The starting design is an antibody Fv of 226 residues directed at an AsnC family transcriptional regulator from Paracoccaceae. How it sits on the target is unresolved, since no placement is predicted reliably. Nothing here has been tested at the bench: all structures and effects on binding are computed.

Target sequence: MRCVFVQFRCQPGKTYEVADAIYDREVVSELYSTSGDFDLIAKVYIPEGEDVGHFLTKRLFDIPGISRTVTTMTFRAF

Starting design: VH: QVQLVQSGAEVKKPGASVKVSCKAFGYTLTKYEIHWVRQAPGQGLEWVGWINPLNGDSNYAQKFQGRVTMTRDTSISTAYMELSRLRSDDTAVYYCARPSKFLPVLRIWGQGTMVTVSS VL: DIQMTQSPSSVSASVGDRVTIACRASESISNGLNWYQQRPGKAPQLLIYAASTLASGVPSRFSGSGSGTDFTLTINSLQPEDFATYYCQQAYSSSLTFGGGTKLEIK

Modelled complex:
């Protein structure tokens, strides 16, 4: 399992609806609301052998109300 | 897709009991409450109560205390509402509904179950 | 329990009209007010939450306003599919309550 973090910018007033939809996809281990340029951050475990971009696009990025995403790859947990 | 599918229509005599089922598809039943809402013919919506399917805890509207029991069977992803000592004014469509996780709204509704109580 | 009073109980209107429906709570519920639309023979559908936020997929001709005890649903430029019954619902307390409904009929 590889770990990535995905930040979501949501359309105005839609943050909780987007959070609900993300939660329903059952692919996210942790989900938080955030300040700054993004509204949500998710911790996602990607199965070994899966293409990260394809997995996220197929499982998360079709959710209505997302305006922008940034995915941060990780290398090592300490 | 997330949906709730309810059992079929029931016809009962006064004094009997009815048990309506609500099967969850497309999500894990224990992750959300299940609410029950009824609607008498030509009338408005009336909240009956809710159950937490994870632990079985429930909360009933005062009007139904002592006559309603909400249960679940997580192995078949199904919630139940049983109403006892039926009266003619219990004739209604009974809906199950699932809230959003992070918003206090009833987002997913079952198709409704007509319960008719007549002599 | 928090009692919800809707008015009017019914309204007749024509396509293109503007319709306003009122909902009053028996005590302050802040913005904890939802609106549902119910078409004949169908389950209710969420229309507006938190008094004024449109649910996804709801046309912009719907709007909600108010806080505390007095709330309003407005439909601008009524369409044929809008002829339905509308319910307010408080989600402020753990015991949910609905308004009595407003039936919107074609004139």
């Amino acid at each position: 399992m590889r770990c990535v973090f995905v930040q979501f910018r949501c359309q105005p007033g839609k943050t909780y609806e987007v959070a609900d939809a993300i939660y329903d996809r059952e692919v996210v281990s942790e989900l938080y609301s955030t300040s700054g340029d993004f509204d949500l951050i998710a911790k996602v475990y990607i199965p070994e052998g899966e293409d990260v971009g394809h997995f996220l696009t197929k499982r998360l990025f079709d959710i209505p109300g997302i305006s922008r995403t940034v995915t941060t790859m990780t290398f090592r947990a300490f | 897709q997330v949906q709730l599918v309810q059992s079929g229509a029931e016809v009962k005599k006064p004094g009997a009991s009815v048990k309506v089922s609500c099967k969850a598809f497309g999500y894990t039943l224990t992750k959300y409450e299940i609410h029950w809402v009824r609607q008498a013919p030509g009338q408005g919506l009336e909240w009956v109560g809710w159950i937490n399917p994870l632990n079985g805890d429930s909360n009933y509207a005062q009007k139904f205390q002592g006559r309603v029991t909400m249960t679940r069977d997580t192995s078949i992803s199904t919630a139940y509402m049983e109403l006892s000592r039926l009266r003619s004014d219990d004739t209604a469509v009974y809906y199950c509904a699932r809230p959003s996780k992070f918003l206090p709204v009833l987002r997913i509704w079952g198709q409704g179950t007509m319960v008719t109580v007549s002599s | 329990d928090i009692q919800m009073t809707q008015s009017p109980s019914s309204v007749s209107a024509s396509v293109g009209d503007r319709v306003t429906i009122a909902c009053r709570a028996s005590e302050s519920i802040s913005n904890g007010l939802n609106w549902y639309q119910q078409r004949p023979g169908k389950a209710p559908q969420l229309l507006i939450y938190a008094a004024s936020t449109l649910a996804s997929g709801v046309p912009s001709r719907f709007s909600g306003s108010g806080s505390g005890t007095d709330f309003t649903l407005t439909i601008n430029s009524l369409q044929p599919e809008d002829f339905a019954t509308y319910y307010c619902q408080q989600a402020y307390s753990s015991s949910l309550t609905f308004g009595g409904g407003t039936k919107l009929e074609i004139k």

Heavy- and light-chain residues carry the prefixes H: and L:, and target residues have none. Numbering runs sequentially along each chain and follows no antibody scheme. Each candidate is made from, and compared with, the working design, meaning the highest-ranked design up to that point.

## Candidate 1: H:S100L

H:S100L, in CDR-H3, ranks lower than the starting design. Leucine replaces a small hydroxyl side chain with a larger, nonpolar one, but neither design is placed reliably enough for contacts to explain the loss.

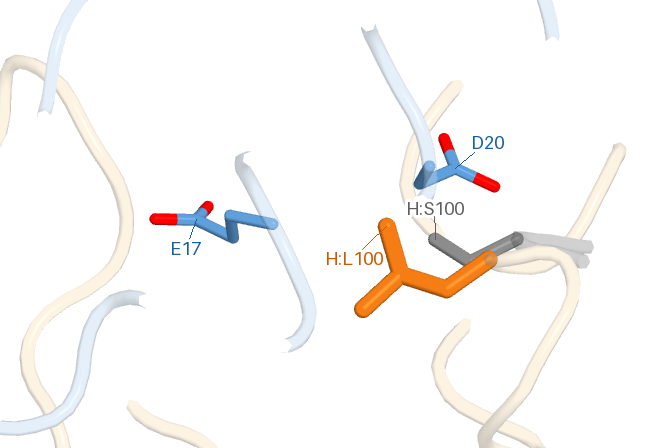
H:S100L near target E17 and D20, with the old side chain in gray, the new one in orange and target residues in blue. These views use one predicted model apiece and draw its polar contacts as dashes; the text follows the consensus of the predictions, so the two can differ.

## Candidate 2: H:S100F, H:F102P, H:R107K

Together, the CDR-H3 substitutions H:S100F, H:F102P and H:R107K are predicted to weaken binding. They relocate an aromatic ring, constrain the backbone with proline and exchange one positive side chain for another. The placement remains uncertain, and their effects cannot be separated.

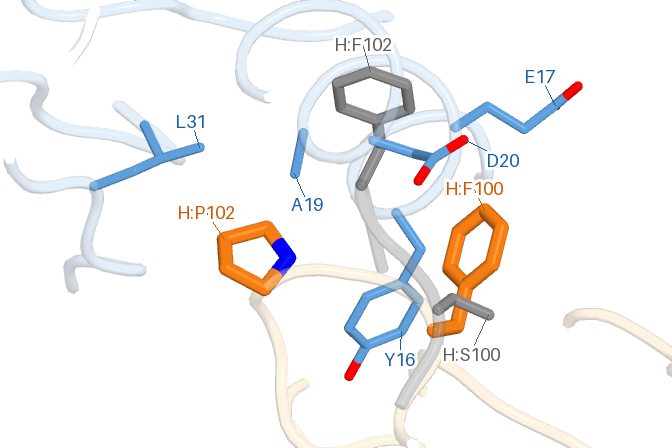
H:F102P and H:S100F with target Y16, E17, A19, D20 and L31, the old binder overlaid on the new pose.

## Candidate 3: L:S56H

With L:S56H, in CDR-L2, the ranking is essentially unchanged. An imidazole ring in place of the serine hydroxyl leaves the binding geometry unresolved, and the starting design is retained.

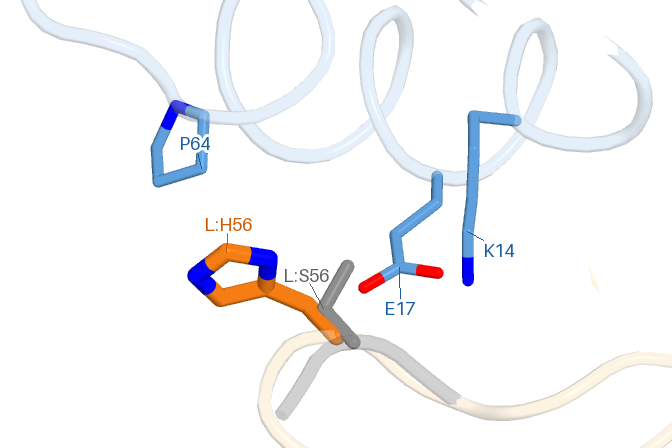
L:S56H beside target K14, E17 and P64.

## Candidate 4: L:S56I

L:S56I is predicted to strengthen binding and enters the working design. The Fv now has a defined placement, with L:I56 resting against K14, E17 and P64 and its backbone hydrogen-bonding to E17. The branched hydrocarbon probably suits the surface formed by the proline ring and the aliphatic stems of lysine and glutamate. Charged residues can offer nonpolar contact below their tips.

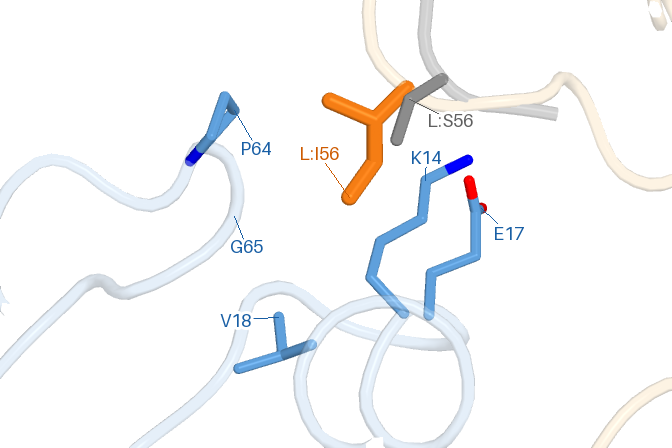
L:S56I among target K14, E17, V18, P64 and G65.

## Candidate 5: H:F102N, L:L54Y, L:I56V

Combining H:F102N, L:L54Y and L:I56V is predicted to destabilize the complex severely. In the working design, H:F102 lies against A19, D20 and Y23, the L:L54 backbone bonds to K14, and L:I56 covers the patch around P64. The candidate has no reliable placement. Reduced nonpolar surface at H:102 and L:56 is a plausible cause, although no substitution is isolated.

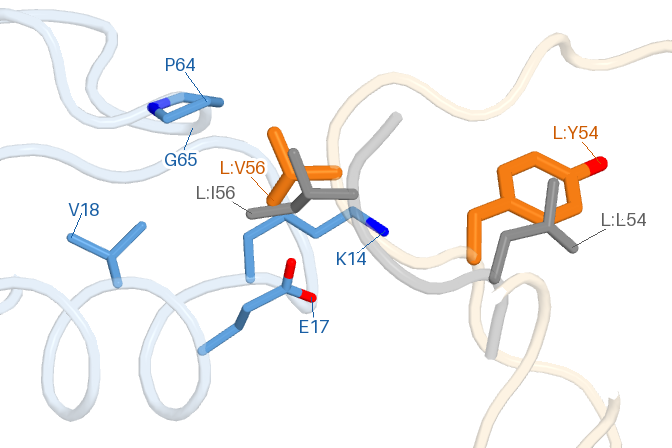
L:I56V and L:L54Y with target K14, E17, V18, P64 and G65.

## Candidate 6: H:Y32H

The CDR-H1 substitution H:Y32H ranks higher and is carried forward alongside L:S56I. Like tyrosine, histidine leans on Y23 and hydrogen-bonds to D24. The gains appear nearby, where H:K31 now meets E26 and H:S100 settles against D20. The smaller ring may let the heavy-chain loops fit more closely while preserving both aromatic and polar contact.

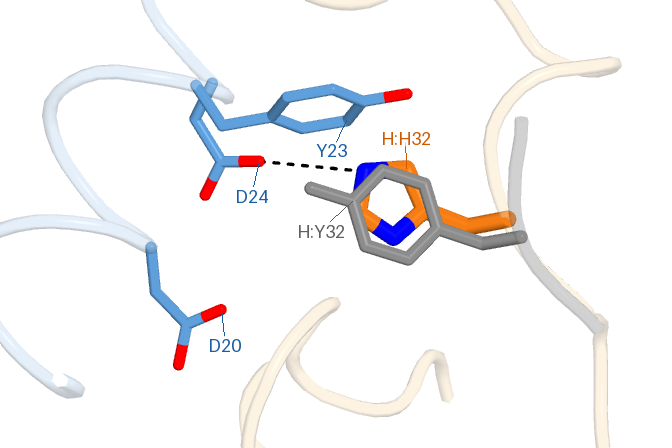
H:Y32H beside target D20, Y23 and D24.

## Candidate 7: H:F102D

H:F102D is predicted to diminish binding sharply. Phenylalanine spans A19, D20 and Y23 on the target helix, with a backbone hydrogen bond to D20, whereas the aspartate variant cannot be placed with confidence. Removing the ring and putting a negative charge beside D20 probably both contribute.

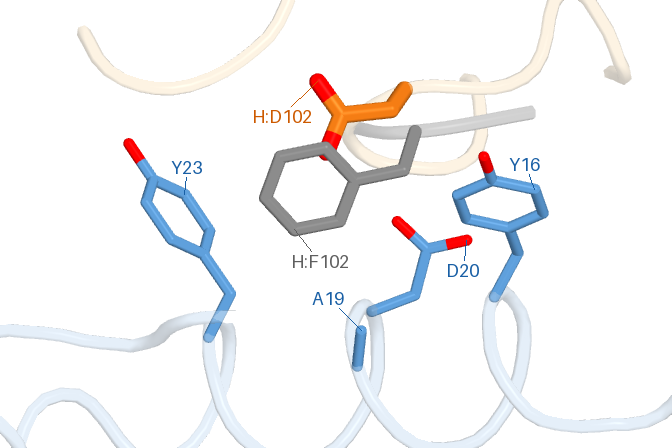
H:F102D overlaid on the earlier design's pose, with target Y16, A19, D20 and Y23.

## Candidate 8: H:Y27R

H:Y27R, in CDR-H1, ranks far lower. Tyrosine only grazes E26, and arginine merely brushes D24 and E26 despite its complementary charge. The Fv shifts, losing the H:K31 contact with E26, the H:S100 packing against D20 and the H:F102 backbone bond to D20. This suggests that the tyrosine supports the loop's shape and so positions other residues.

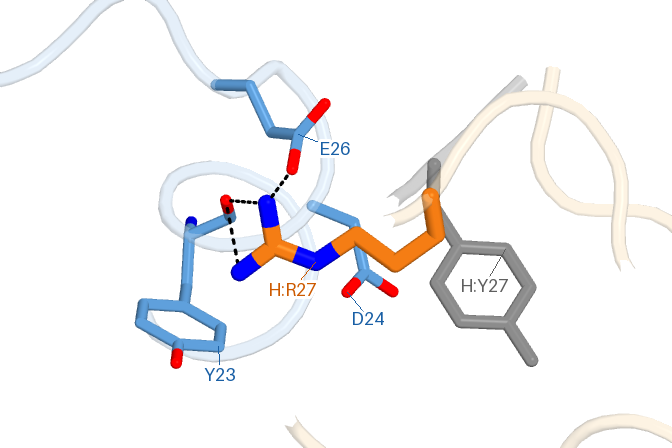
H:Y27R near target Y23, D24 and E26.

## Candidate 9: H:K31E

The charge reversal H:K31E, in CDR-H1, is predicted to weaken binding. Lysine lies along Y23 and E26, and glutamate trades that packing for a hydrogen bond to Y23. The new bond apparently fails to compensate, perhaps because the carboxylate is repelled by E26.

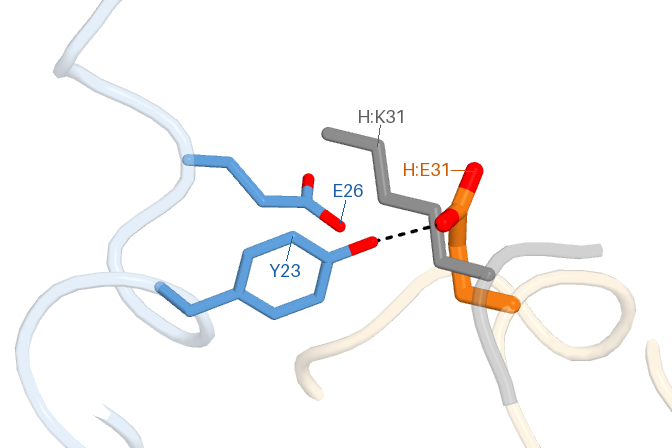
H:K31E with target Y23 and E26.

## Candidate 10: H:K101V, L:L54R, L:I56T

A candidate carrying H:K101V, L:L54R and L:I56T is predicted to bind worse. H:V101 keeps the backbone bond to D20 and the contact with Y23, and L:R54 keeps the backbone bond to K14. L:T56 still meets P64 and adds a hydrogen bond to E17, but no longer nestles against K14 and E17. Elsewhere, H:F102 reaches Y16, while H:K31 loses its packing with E26 and H:S100 with D20. No single substitution can be blamed.

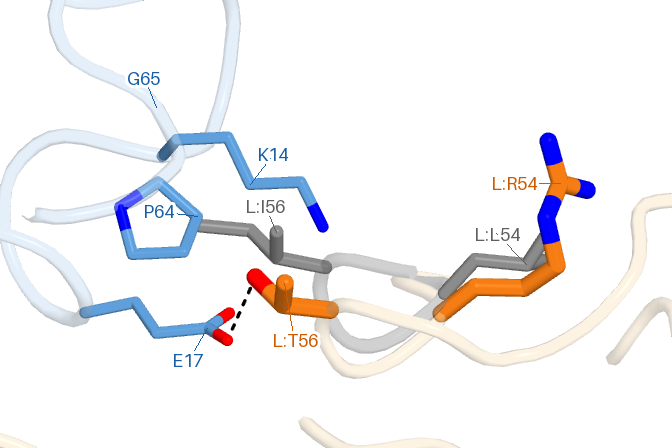
L:I56T and L:L54R with target K14, E17, P64 and G65.

## Candidate 11: H:K31N

H:K31N leaves predicted binding about the same and is not adopted. Asparagine stays against Y23 and replaces lysine's packing against E26 with a hydrogen bond. A positive charge therefore seems dispensable here, even though the acidic glutamate is disfavored.

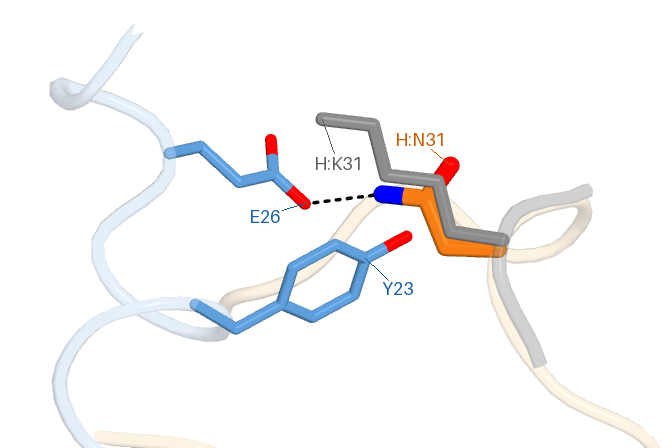
H:K31N beside target Y23 and E26.

## Candidate 12: L:I56S

L:I56S, which restores the starting residue, ranks lower. Serine retains the backbone bond to E17 and adds a side-chain bond to it, but gives up the close fit against K14, E17 and P64. Nonpolar coverage appears to be worth more at this site than the added hydrogen bond.

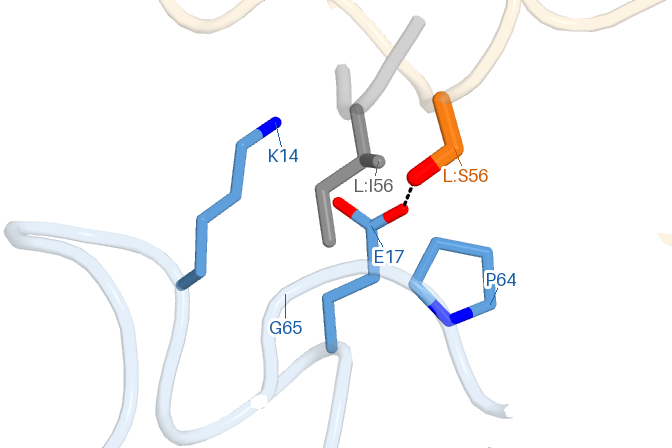
L:I56S near target K14, E17, P64 and G65.

## Candidate 13: H:F102Y

H:F102Y ranks about level with the working design, which keeps phenylalanine. Tyrosine reproduces the contacts with A19, D20 and Y23, including the backbone bond to D20. Set against the aspartate result, this points to the ring as the useful feature, with the hydroxyl simply tolerated.

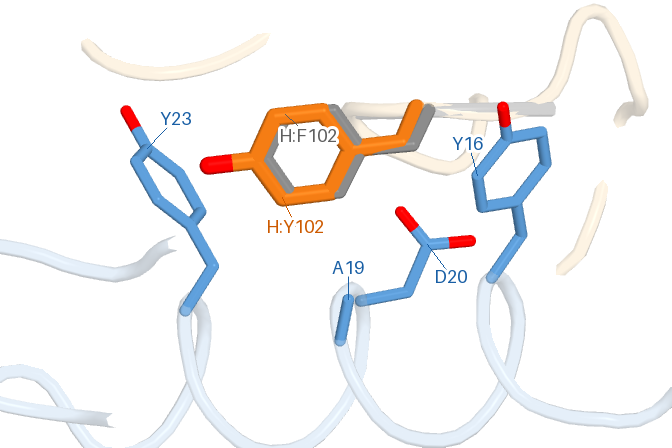
H:F102Y with target Y16, A19, D20 and Y23.

## Candidate 14: L:I56H

L:I56H is predicted to weaken binding greatly. Histidine keeps the P64 contact and the backbone bond to E17 but loses isoleucine's fit against K14 and E17, and H:S100 no longer presses against D20. A flat, polar ring seems a poor replacement for a branched hydrocarbon, consistent with histidine's earlier failure to improve on serine.

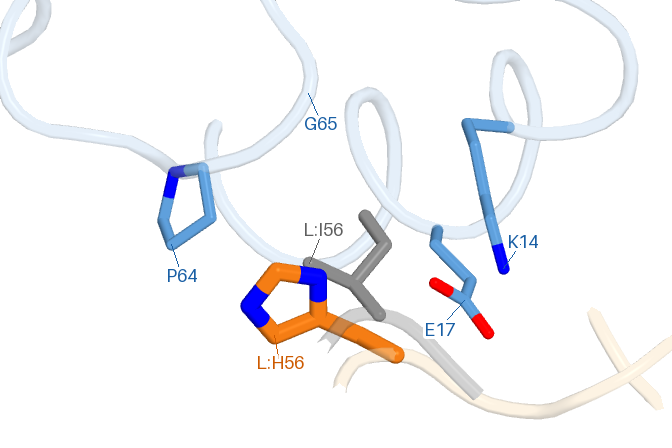
L:I56H among target K14, E17, P64 and G65.

## Candidate 15: L:I56D

With L:I56D, the design ranks far lower. Only the backbone bond to E17 survives, and the side-chain contacts with K14, E17 and P64 disappear. Aspartate also brings a negative charge close to E17, which may explain why it costs more than serine.

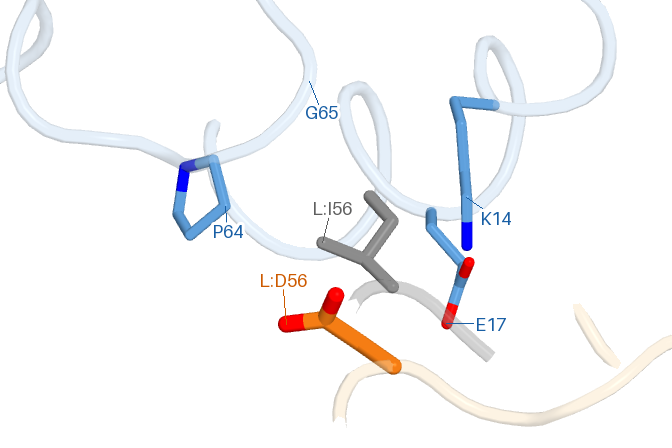
L:I56D beside target K14, E17, P64 and G65.

## Candidate 16: H:S100N, L:T53I, L:A55L

H:S100N, L:T53I and L:A55L are jointly predicted to boost binding, and all three enter the working design. H:N100 retains serine's hydrogen bond and packing with D20. In CDR-L2, L:I53 remains at the fringe of G13 and K14, while L:L55 rests against E17, which alanine scarcely reaches. The H:L103 backbone gains a bond to D20, and H:R107 loses its salt bridge to E17. A closer fit along the helix may outweigh that loss, but the credit belongs to the combination.

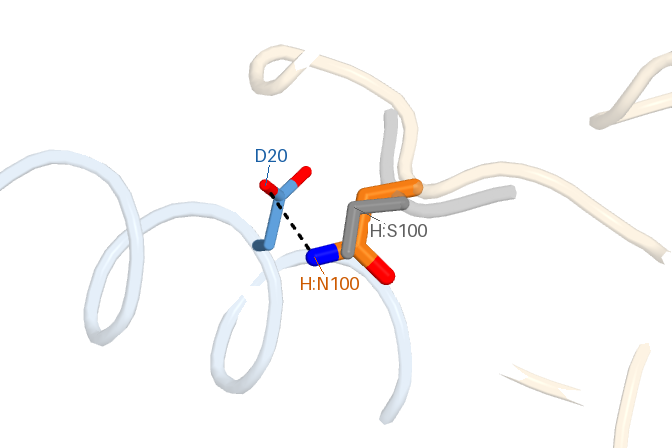
H:S100N next to target D20.

## Candidate 17: L:L54K

L:L54K is predicted to destabilize the complex. The backbone bond to K14 persists, but the framework residue L:Y49 loses its packing against E17. Lysine may disturb the local loop arrangement or sit unfavorably near the positive K14, so a side chain can matter even where the direct contact is through the backbone.

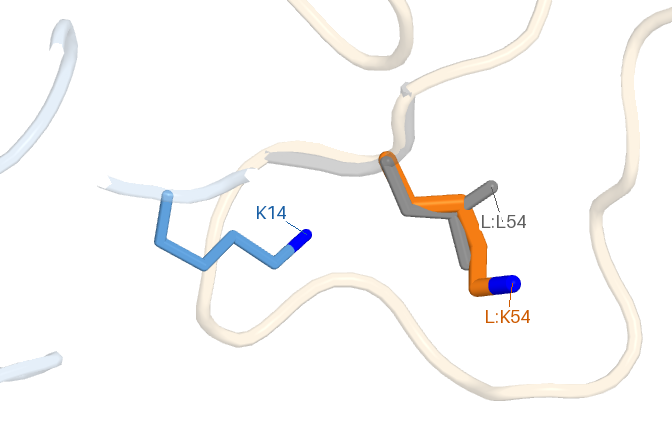
L:L54K near target K14.

## Candidate 18: L:L96W

L:L96W, in CDR-L3, ranks lower. Neither leucine nor tryptophan makes a persistent contact with the target, and the H:K31 backbone gains a bond to Y23. These contacts do not explain the decline.

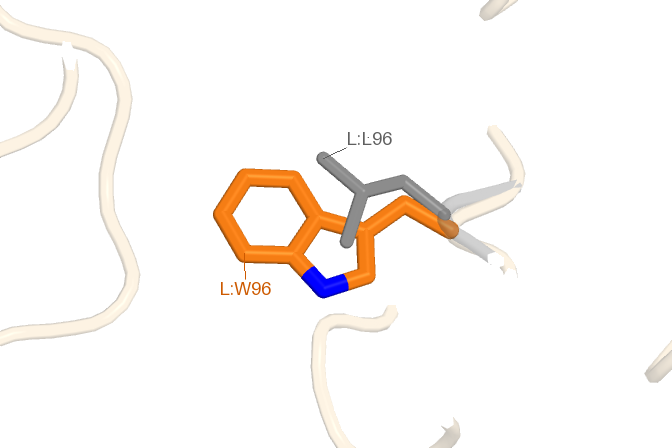
L:L96W, with no target residue close enough to be drawn.

## The final design and the target's preferences

The best design overall is candidate 16, which carries H:Y32H, H:S100N, L:T53I, L:A55L and L:S56I. It ranks far higher than the starting design, although confidence in its predicted interface is only moderate.

Final design: VH: QVQLVQSGAEVKKPGASVKVSCKAFGYTLTKHEIHWVRQAPGQGLEWVGWINPLNGDSNYAQKFQGRVTMTRDTSISTAYMELSRLRSDDTAVYYCARPNKFLPVLRIWGQGTMVTVSS VL: DIQMTQSPSSVSASVGDRVTIACRASESISNGLNWYQQRPGKAPQLLIYAASILLIGVPSRFSGSGSGTDFTLTINSLQPEDFATYYCQQAYSSSLTFGGGTKLEIK

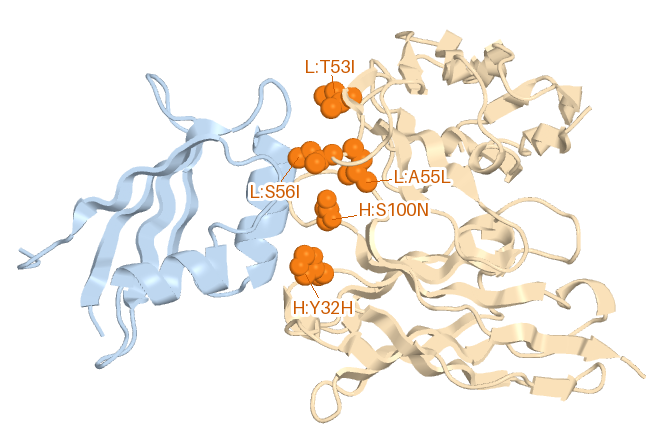
The whole final complex, with the target in pale blue, the binder in pale orange and side chains that differ from the start as orange spheres.

The predictions favor a binder that follows the target helix from Y16 to D24, covering its nonpolar surface while supplying hydrogen bonds to its acidic residues. CDR-H3 holds the center, where D20 bonds to the H:N100 side chain and the backbones of H:K101, H:F102 and H:L103. An aromatic ring, phenylalanine or tyrosine, is favored at H:102 against A19, D20 and Y23. H:L103 covers Y16 and E17, and H:R98 forms a salt bridge with D24, though neither position is tested by substitution.

At one end of the helix, CDR-H1 engages Y23, D24 and the loop residue E26, which hydrogen-bonds to H:T28. Histidine is favored over tyrosine at H:32, and either lysine or asparagine serves at H:31. At the other end, the predictions favor isoleucine at L:56 against K14, E17 and P64. L:Y49 and L:L55 add contact with E17, although the evidence for L:L55, like that for H:N100 and L:I53, comes only from their joint introduction.

The predictions disfavor acidic side chains at H:31, H:102 and L:56, each of which lies near a target carboxylate, as well as serine or histidine in place of L:I56. Adding positive charge is no general remedy, since arginine at H:27 and lysine at L:54 both rank lower. Residues with little direct side-chain contact, namely H:Y27, L:L54 and L:L96, are favored as they stand over the replacements tried, and at L:56 and H:31 an added hydrogen bond brings no predicted gain when it costs close packing.